Designing a minibinder against an archaeal PIN domain protein

A protein surface that mixes hydrocarbon with charge poses a chemical problem. Nonpolar side chains favor being covered, but charged and polar groups give up water at a cost, which a binder must repay with suitable partners. The site considered here, on a PIN domain-containing protein from a Candidatus Woesearchaeota archaeon, is such a surface, formed mostly by helices and loops.

Target sequence: MNYFFDTYALIELIEGNEQYKKYFSETVITLRDNLAEMYYFLLKTYGEKKALFYCEKFSRIVVDFPLSAISKAMLFRYANKKKKLSYIDSFGYTYALEHDLAFVTGDRAFKGMKNVEIVR

Starting minibinder, 90 residues: MSRKPYAEMTSAEKVQFYKEELAEAARAGRLSPETQRRLARLFAAADRILARRARRGSRAPFTPEEAEELSRILKKLALMDVTQNNPPPR

The predicted pose of the binder on its target:
Amino acid sequence: MNYFFDTYALIELIEGNEQYKKYFSETVITLRDNLAEMYYFLLKTYGEKKALFYCEKFSRIVVDFPLSAISKAMLFRYANKKKKLSYIDSFGYTYALEHDLAFVTGDRAFKGMKNVEIVR
Amino acid sequence: MSRKPYAEMTSAEKVQFYKEELAEAARAGRLSPETQRRLARLFAAADRILARRARRGSRAPFTPEEAEELSRILKKLALMDVTQNNPPPR
């Protein structure tokens, strides 16, 4: 299991960013909340038909975020509150760290953190 | 519909589903030779797991190791499908 994509990464992959071509044959996962955030962005930007299409396709790589992981994620967010991390990215990053996945994001707030690949 | 929802498919059915979907992409010229070689390796790995299971019996469970490897293969196929063969059906 290799990579976790945050919402930014999912959208960049959909939009054909060439920096993401190296991931096309890798094991990639995400969370339901990232999928929801992607759906809303696609709905606003491209309409419901495209949003439903990609939501169905990416649902195949969603993993469950267990309730027991909430405290670790929120403690991480609190410890880094000056970076103003979203709830969703805090869930994703701490999940990725716990499972030895690379967290793929475009957000420079993660620069220097363990297991992060910043790809814009 | 002639095909059940993806979420209801068994692992073997999902492997067959991707063989059919990506064969169409290959015939349409949408897959590079490198991508086709990667797919062939993934399908060969999945087929070896399925054959080992079938030799133990058609209802035999996958071992934990087999189930984990098959899950990783299916996630790779899912990503390759969305990136290589993605127009919505009409």
């Amino acid at each position: 299991m290799n990579y976790f994509f945050d919402t930014y990464a999912l959208i960049e992959l959909i939009e054909g960013n060439e920096q993401y071509k190296k991931y096309f044959s890798e094991t990639v996962i995400t969370l339901r909340d990232n999928l929801a955030e992607m759906y809303y962005f696609l709905l606003k930007t491209y309409g419901e038909k495209k949003a439903l299409f990609y939501c169905e396709k990416f649902s195949r790589i969603v993993v469950d975020f267990p309730l027991s992981a909430i405290s670790k994620a929120m403690l991480f967010r609190y410890a880094n509150k000056k970076k103003k991390l979203s709830y969703i990215d805090s869930f994703g990053y701490t999940y990725a760290l716990e499972h030895d996945l690379a967290f793929v994001t475009g957000d420079r707030a993660f620069k220097g953190m363990k297991n992060v690949e910043i790809v814009r | 519909m002639s095909r059940k929802p993806y979420a209801e498919m068994t692992s073997a059915e999902k492997v067959q589903f991707y063989k059919e979907e990506l064969a169409e992409a290959a015939r349409a010229g949408r897959l590079s030779p490198e991508t086709q070689r990667r797919l062939a390796r993934l399908f060969a790995a999945a087929d070896r797991i399925l054959a080992r299971r079938a030799r133990r019996g058609s209802r035999a469970p996958f071992t934990p190791e087999e189930a984990e490897e098959l899950s990783r293969i299916l996630k790779k196929l899912a990503l390759m499908d969305v990136t290589q063969n993605n127009p919505p059906p009409r």

All structures and all changes in binding described here are computed predictions, untested by measurement. The binder meets the target mainly through its third helix and the loop that follows. Each variant is made from the current lead, the best binder so far, and its mutations are carried forward only if it takes over that role.

1. The first variant changes L to E at position 79, in the third helix, where the leucine rests against target F24 and V28. It comes out far behind the starting design in the prediction. No reliable bound arrangement emerges, so the glutamate's contacts are unknown. The likely cause is the cost of placing a carboxylate against nonpolar side chains.

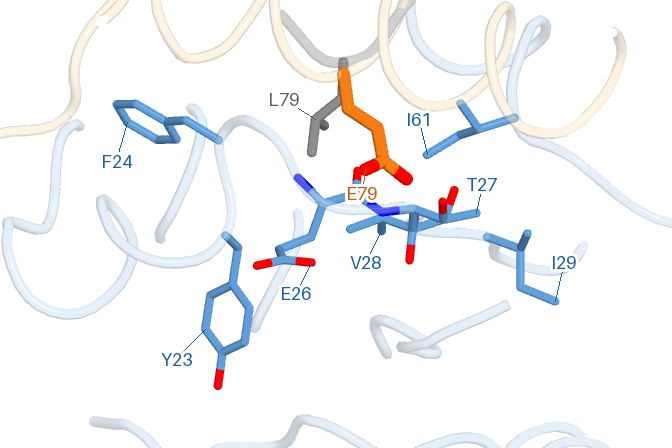
L to E at position 79, overlaid on the earlier design's pose near target F24 and V28, with the old side chain gray, the new one orange and target residues blue. These views use one predicted model apiece and draw its polar contacts as dashes; the text goes by what most predictions agree on, which may be fewer bonds.

2. The neighboring alanine, which lies against target R60, is mutated next: A to W at position 78. This is predicted to be severely damaging, and the binder can no longer be placed with confidence. A methyl group probably lets the helix approach closely where an indole ring has no room.

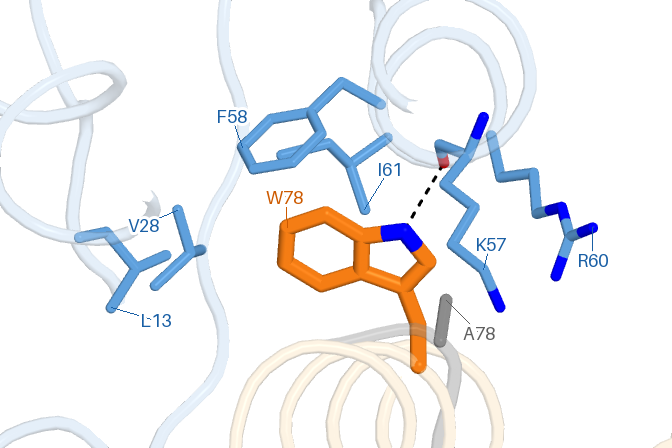
A to W at position 78, with target K57, F58, R60 and I61.

3. D to E at position 81 lengthens a third-helix side chain that forms salt bridges with target K57 and R60. The mutation is predicted to be harmless but no improvement, so the starting design stays. Glutamate keeps both bridges, and binder P89 gains contact with target Y54. The flexible basic partners can presumably accommodate an extra methylene.

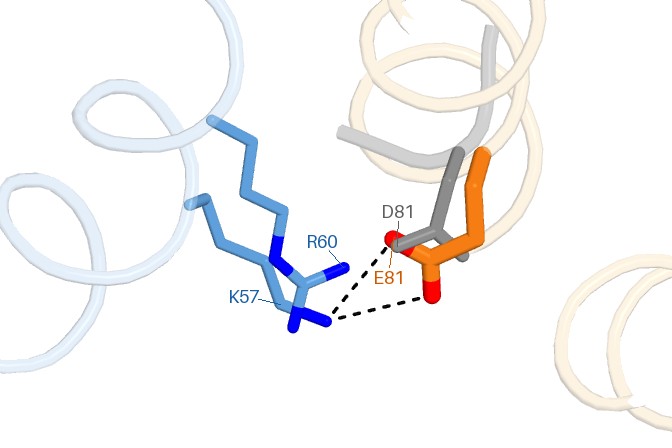
D to E at position 81, beside target K57 and R60.

4. In the first helix, F to I at position 17 removes a ring that leans on target R60. The variant comes out ahead in the prediction and becomes the current lead. Isoleucine makes no consistent target contact, and binder D81 loses its salt bridge to R60, so the contacts do not explain the gain. A smaller aliphatic residue may suit the binder's own packing.

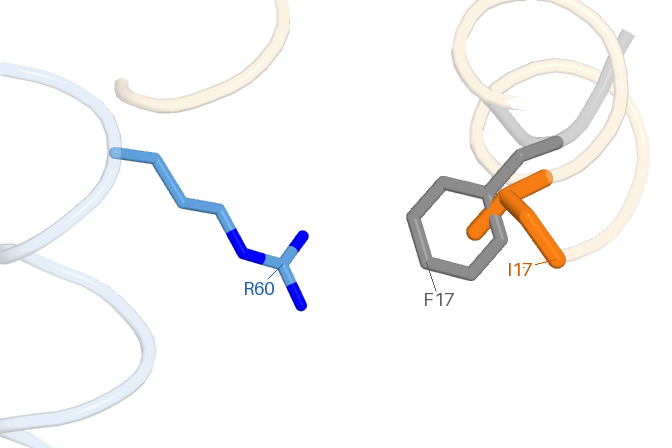
F to I at position 17, with target R60.

5. This variant combines R to E at position 72, in the third helix, with P to I at position 89, in the terminal loop. The arginine only grazes target T27, while the proline touches target I14, Y46 and K50. The pair is expected to help, and both mutations enter the current lead. E72 lies against T27 and hydrogen-bonds to it. I89 keeps the proline's partners, adds target E15 and Y54, and forms a main-chain hydrogen bond with I14. Proline lacks an amide hydrogen, so replacing it plausibly permits this pairing, but neither mutation can be credited alone.

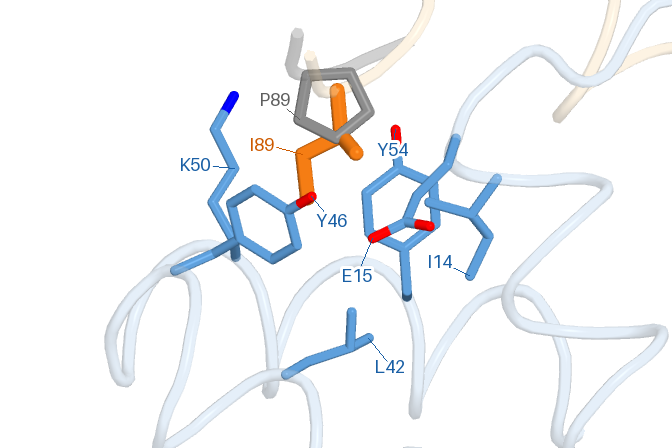
P to I at position 89, among target I14, E15, Y46, K50 and Y54.

6. Y to W at position 6 enlarges a residue in the binder's opening loop that sits against target R60. The change is predicted to be harmful and is dropped. Tryptophan still touches R60, but binder A78 no longer does. The larger ring may disturb how the arginine meets the third helix.

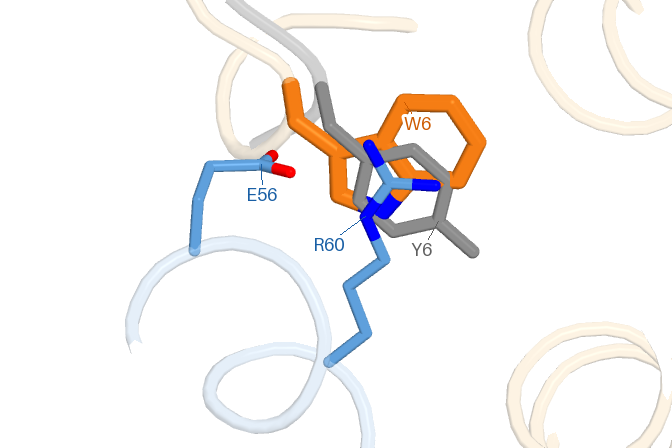
Y to W at position 6, near target E56 and R60.

7. In the third helix, M to L at position 80 replaces a side chain in contact with target S25. The variant comes out level in the prediction, leaving the current lead in place. Leucine touches target F24 instead, binder K75 reaches target T27, and binder D81 regains its bridge to target R60. Either nonpolar residue appears adequate, and the added contacts bring no evident advantage.

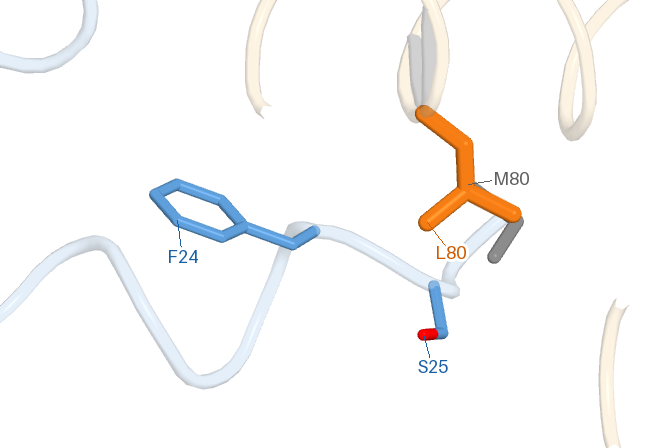
M to L at position 80, with target F24 and S25.

8. K to E at position 75 reverses the charge of a third-helix residue lying across target I29 and I61. This is expected to hurt badly, and the model yields no dependable complex. Lysine's long hydrocarbon stem probably covers the isoleucines while keeping its charge in water, whereas the shorter glutamate would bring charge nearer to them.

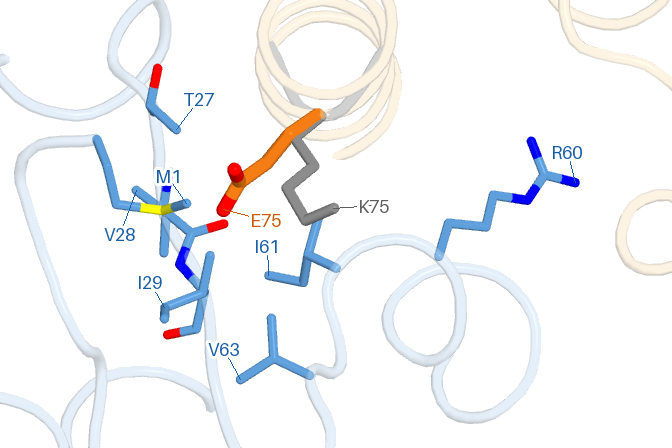
K to E at position 75, overlaid on the earlier design's pose near target T27, I29 and I61.

9. I to V at position 89 trims the loop residue that touches target I14, E15, Y46, K50 and Y54. The mutation is predicted to be tolerated, without benefit, and isoleucine stays. Valine retains all these partners and the main-chain bond to I14, suggesting that the extra carbon is dispensable. Binder E72 loses its hydrogen bond and packing with target T27, which hints that they contribute little.

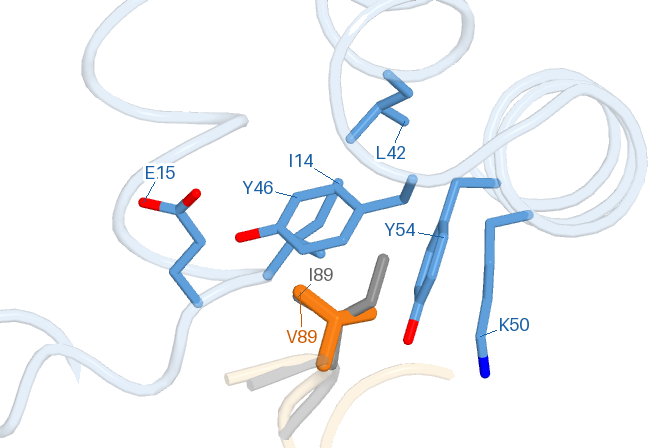
I to V at position 89, among target I14, E15, Y46, K50 and Y54.

10. The terminal loop receives N to M at position 86 and R to N at position 90. The asparagine touches target F53, and the arginine forms a salt bridge with target E15. Together they are predicted to be very damaging, and neither is kept. M86 shifts to target Y54, while N90 merely brushes target Y46 and K50. Binder P87 gains contacts with F53 and Y54, but binder P88 leaves target G16 and binder I89 leaves K50. The lost charge pair or the rearranged loop could be responsible, and the mutations' effects cannot be separated.

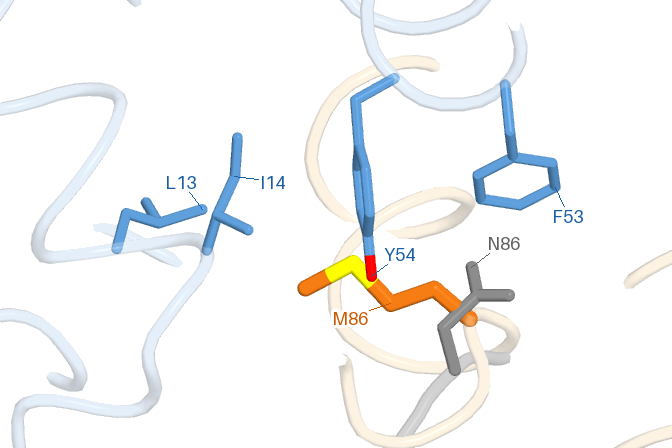
N to M at position 86, with target L13, I14, F53 and Y54.

11. M to R at position 80 puts a charge where methionine meets target S25. The variant falls behind the current lead in the prediction. Arginine lies against target F24, and binder K75 gains target T27, but binder R38, P88 and R90 lose their packing with target S25, G16 and E15, respectively. Since leucine also reaches F24 without penalty, arginine's charge or length is the likelier difficulty.

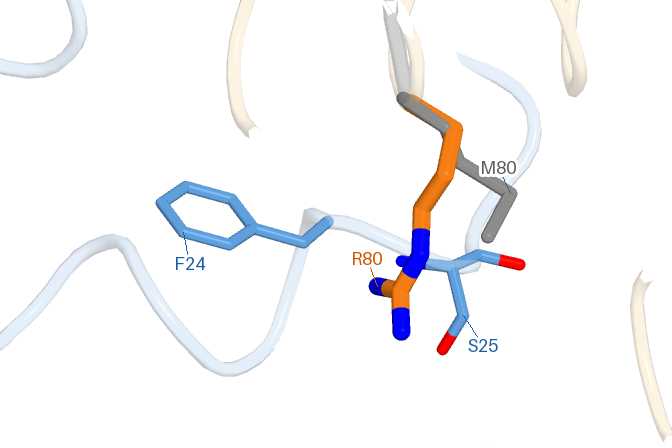
M to R at position 80, beside target F24 and S25.

12. At the end of the third helix, T to L at position 83 is paired with Q to W at position 84. The threonine contacts target L13 and F24, and the glutamine scarcely reaches F24. The combination is expected to hurt and is set aside. L83 keeps the threonine's partners and W84 settles on F24. Binder K75 and K76 gain contacts along target S25 to T27, but binder V82 loses target Y54. The added bulk may tilt the helix, although either mutation could be the cause.

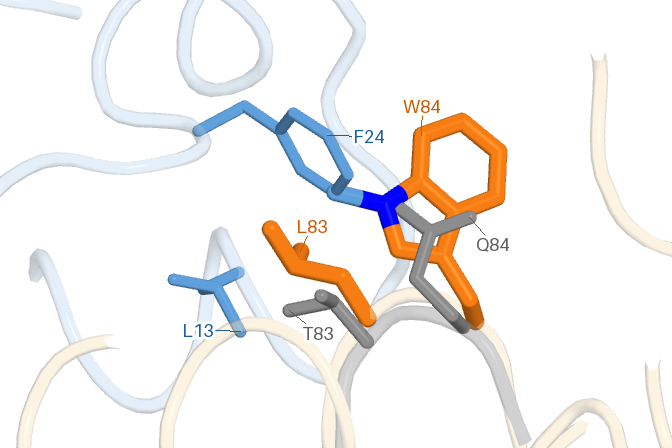
T to L at position 83 and Q to W at position 84, with target L13 and F24.

13. L to D at position 79 substitutes a short acid for the leucine covering target F24 and V28. It is predicted to be highly damaging, with no trustworthy placement of the binder. The agreement with glutamate suggests that this patch needs nonpolar cover and rejects a carboxylate at either length.

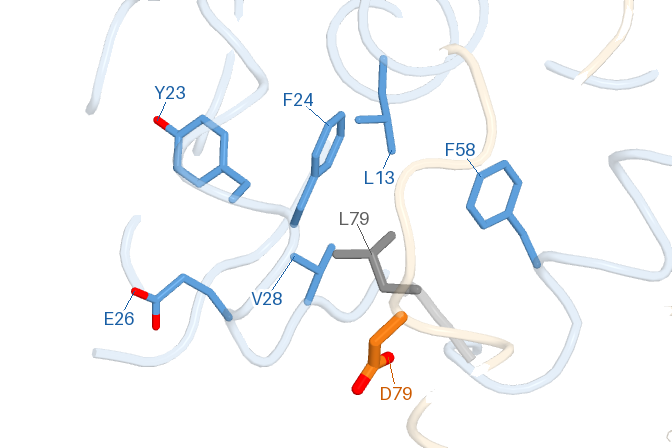
L to D at position 79, near target L13, F24, V28 and F58.

14. Y to F at position 6 removes the hydroxyl from the ring beside target R60. This variant comes out behind in the prediction. Phenylalanine still meets R60; binder K75 gains packing with target T27 as binder E72 loses it, and binder Q84 gains target F24. The hydroxyl seems to matter, though the contacts do not show why.

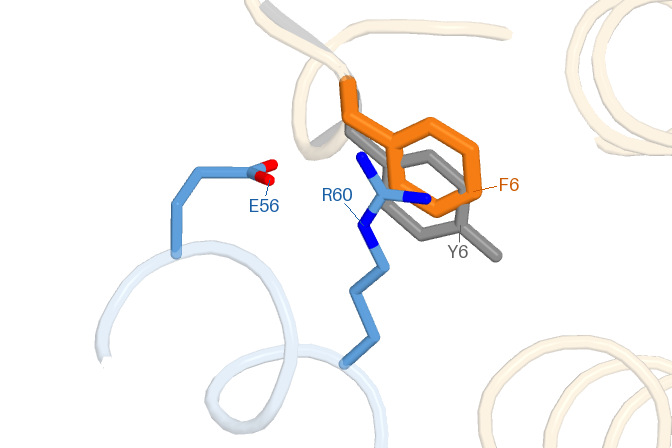
Y to F at position 6, with target E56 and R60.

15. N to Y at position 86 introduces a ring where asparagine touches target F53. The mutation is predicted to be advantageous and joins the current lead. Tyrosine lies against both F53 and target K57, and hydrogen-bonds to the latter. A ring with a polar tip probably suits this junction of aromatic and charged residues.

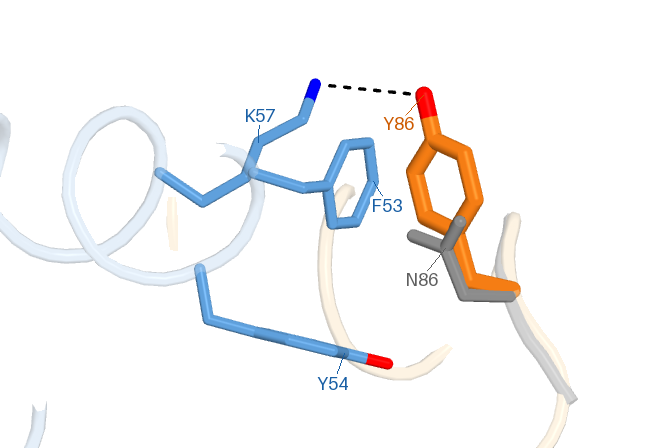
N to Y at position 86, with target F53, Y54 and K57.

16. Y to E at position 6 exchanges the ring against target R60 for an acid. The change is predicted to be harmful, so tyrosine remains. Glutamate nevertheless touches R60 and forms a salt bridge with it, and binder Y18 gains packing there. An exposed charge pair may be too little compensation for the lost phenolic ring.

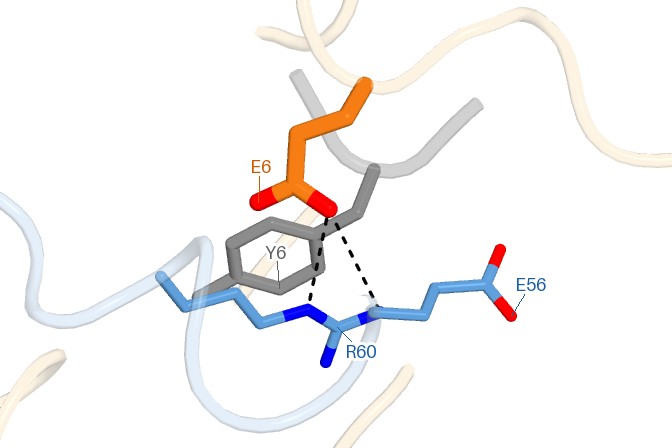
Y to E at position 6, near target E56 and R60.

17. R to D at position 3 reverses a charge in the opening loop, at a residue with no lasting target contact. The mutation is predicted to be harmless, offers no gain and is not retained. Aspartate also stays clear of the target, which probably explains the indifference.

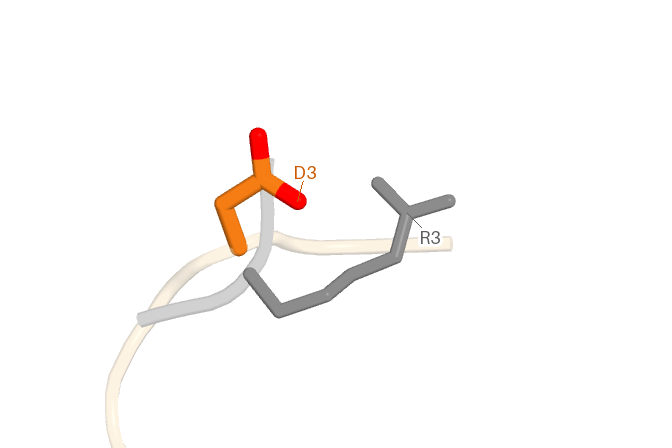
R to D at position 3, with no target residue close enough to be drawn.

18. I to L at position 17 moves the branch point of a side chain that has no regular partner on the target. The prediction puts the variant about even with the current lead, which keeps isoleucine. Leucine only skims target R60, and the two aliphatic shapes appear interchangeable here.

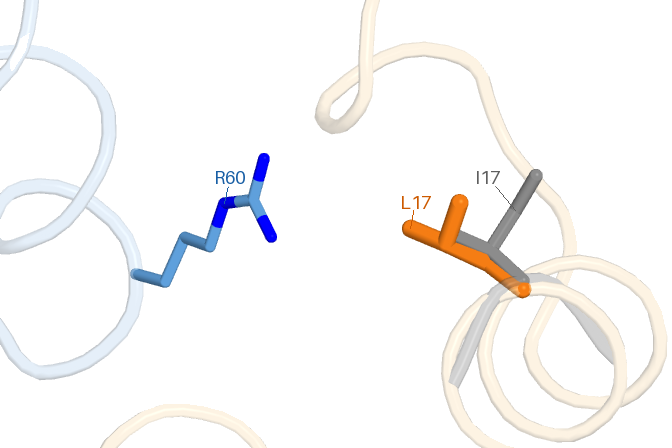
I to L at position 17, with target R60.

19. Y to K at position 18 replaces a first-helix tyrosine that hydrogen-bonds to target R60. The variant comes out far behind in the prediction. Lysine brings its positive charge close to target K57 and R60, and the repulsion probably outweighs a new salt bridge between binder E21 and R60.

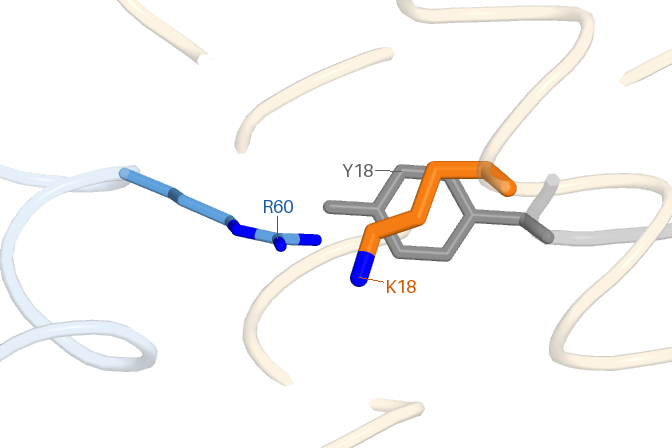
Y to K at position 18, beside target R60.

The best design overall is variant 15, which carries F to I at position 17, R to E at position 72, N to Y at position 86 and P to I at position 89. It comes out far ahead of the starting design in the prediction, and its interface is modelled with confidence.

Final sequence: MSRKPYAEMTSAEKVQIYKEELAEAARAGRLSPETQRRLARLFAAADRILARRARRGSRAPFTPEEAEELSEILKKLALMDVTQNYPPIR

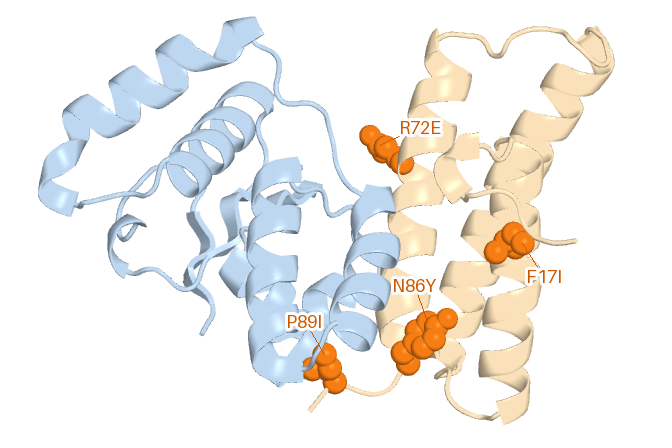
The whole final complex, with the target pale blue, the binder pale orange and the side chains that differ from the start shown as orange spheres.

Against this target, the predictions favor a closely fitted helix. Binder L79 supplies nonpolar cover for target F24 and V28, the long stem of binder K75 crosses target I29 and I61, and the small binder A78 sits against target R60. Binder V82 and T83 extend the packing over target Y54, F58 and L13. Either acid serves at binder position 81, opposite target K57, and methionine or leucine serves at 80.

In the terminal loop, the predictions favor tyrosine at 86, against target F53 and K57, and isoleucine or valine at 89, with its backbone bonded to target I14. Binder E72 and R90 are retained, though neither is tested alone. Around target R60, the preferred binder residues are tyrosines at 6 and 18 and an aliphatic side chain at 17.

The changes expected to hurt most are an acid at 75 or 79, a bulky ring at 78, a positive charge at 18, and methionine at 86 combined with asparagine at 90. The predictions also discourage arginine at 80, enlarging 83 and 84 together, and replacing the tyrosine at 6, even for a new salt bridge.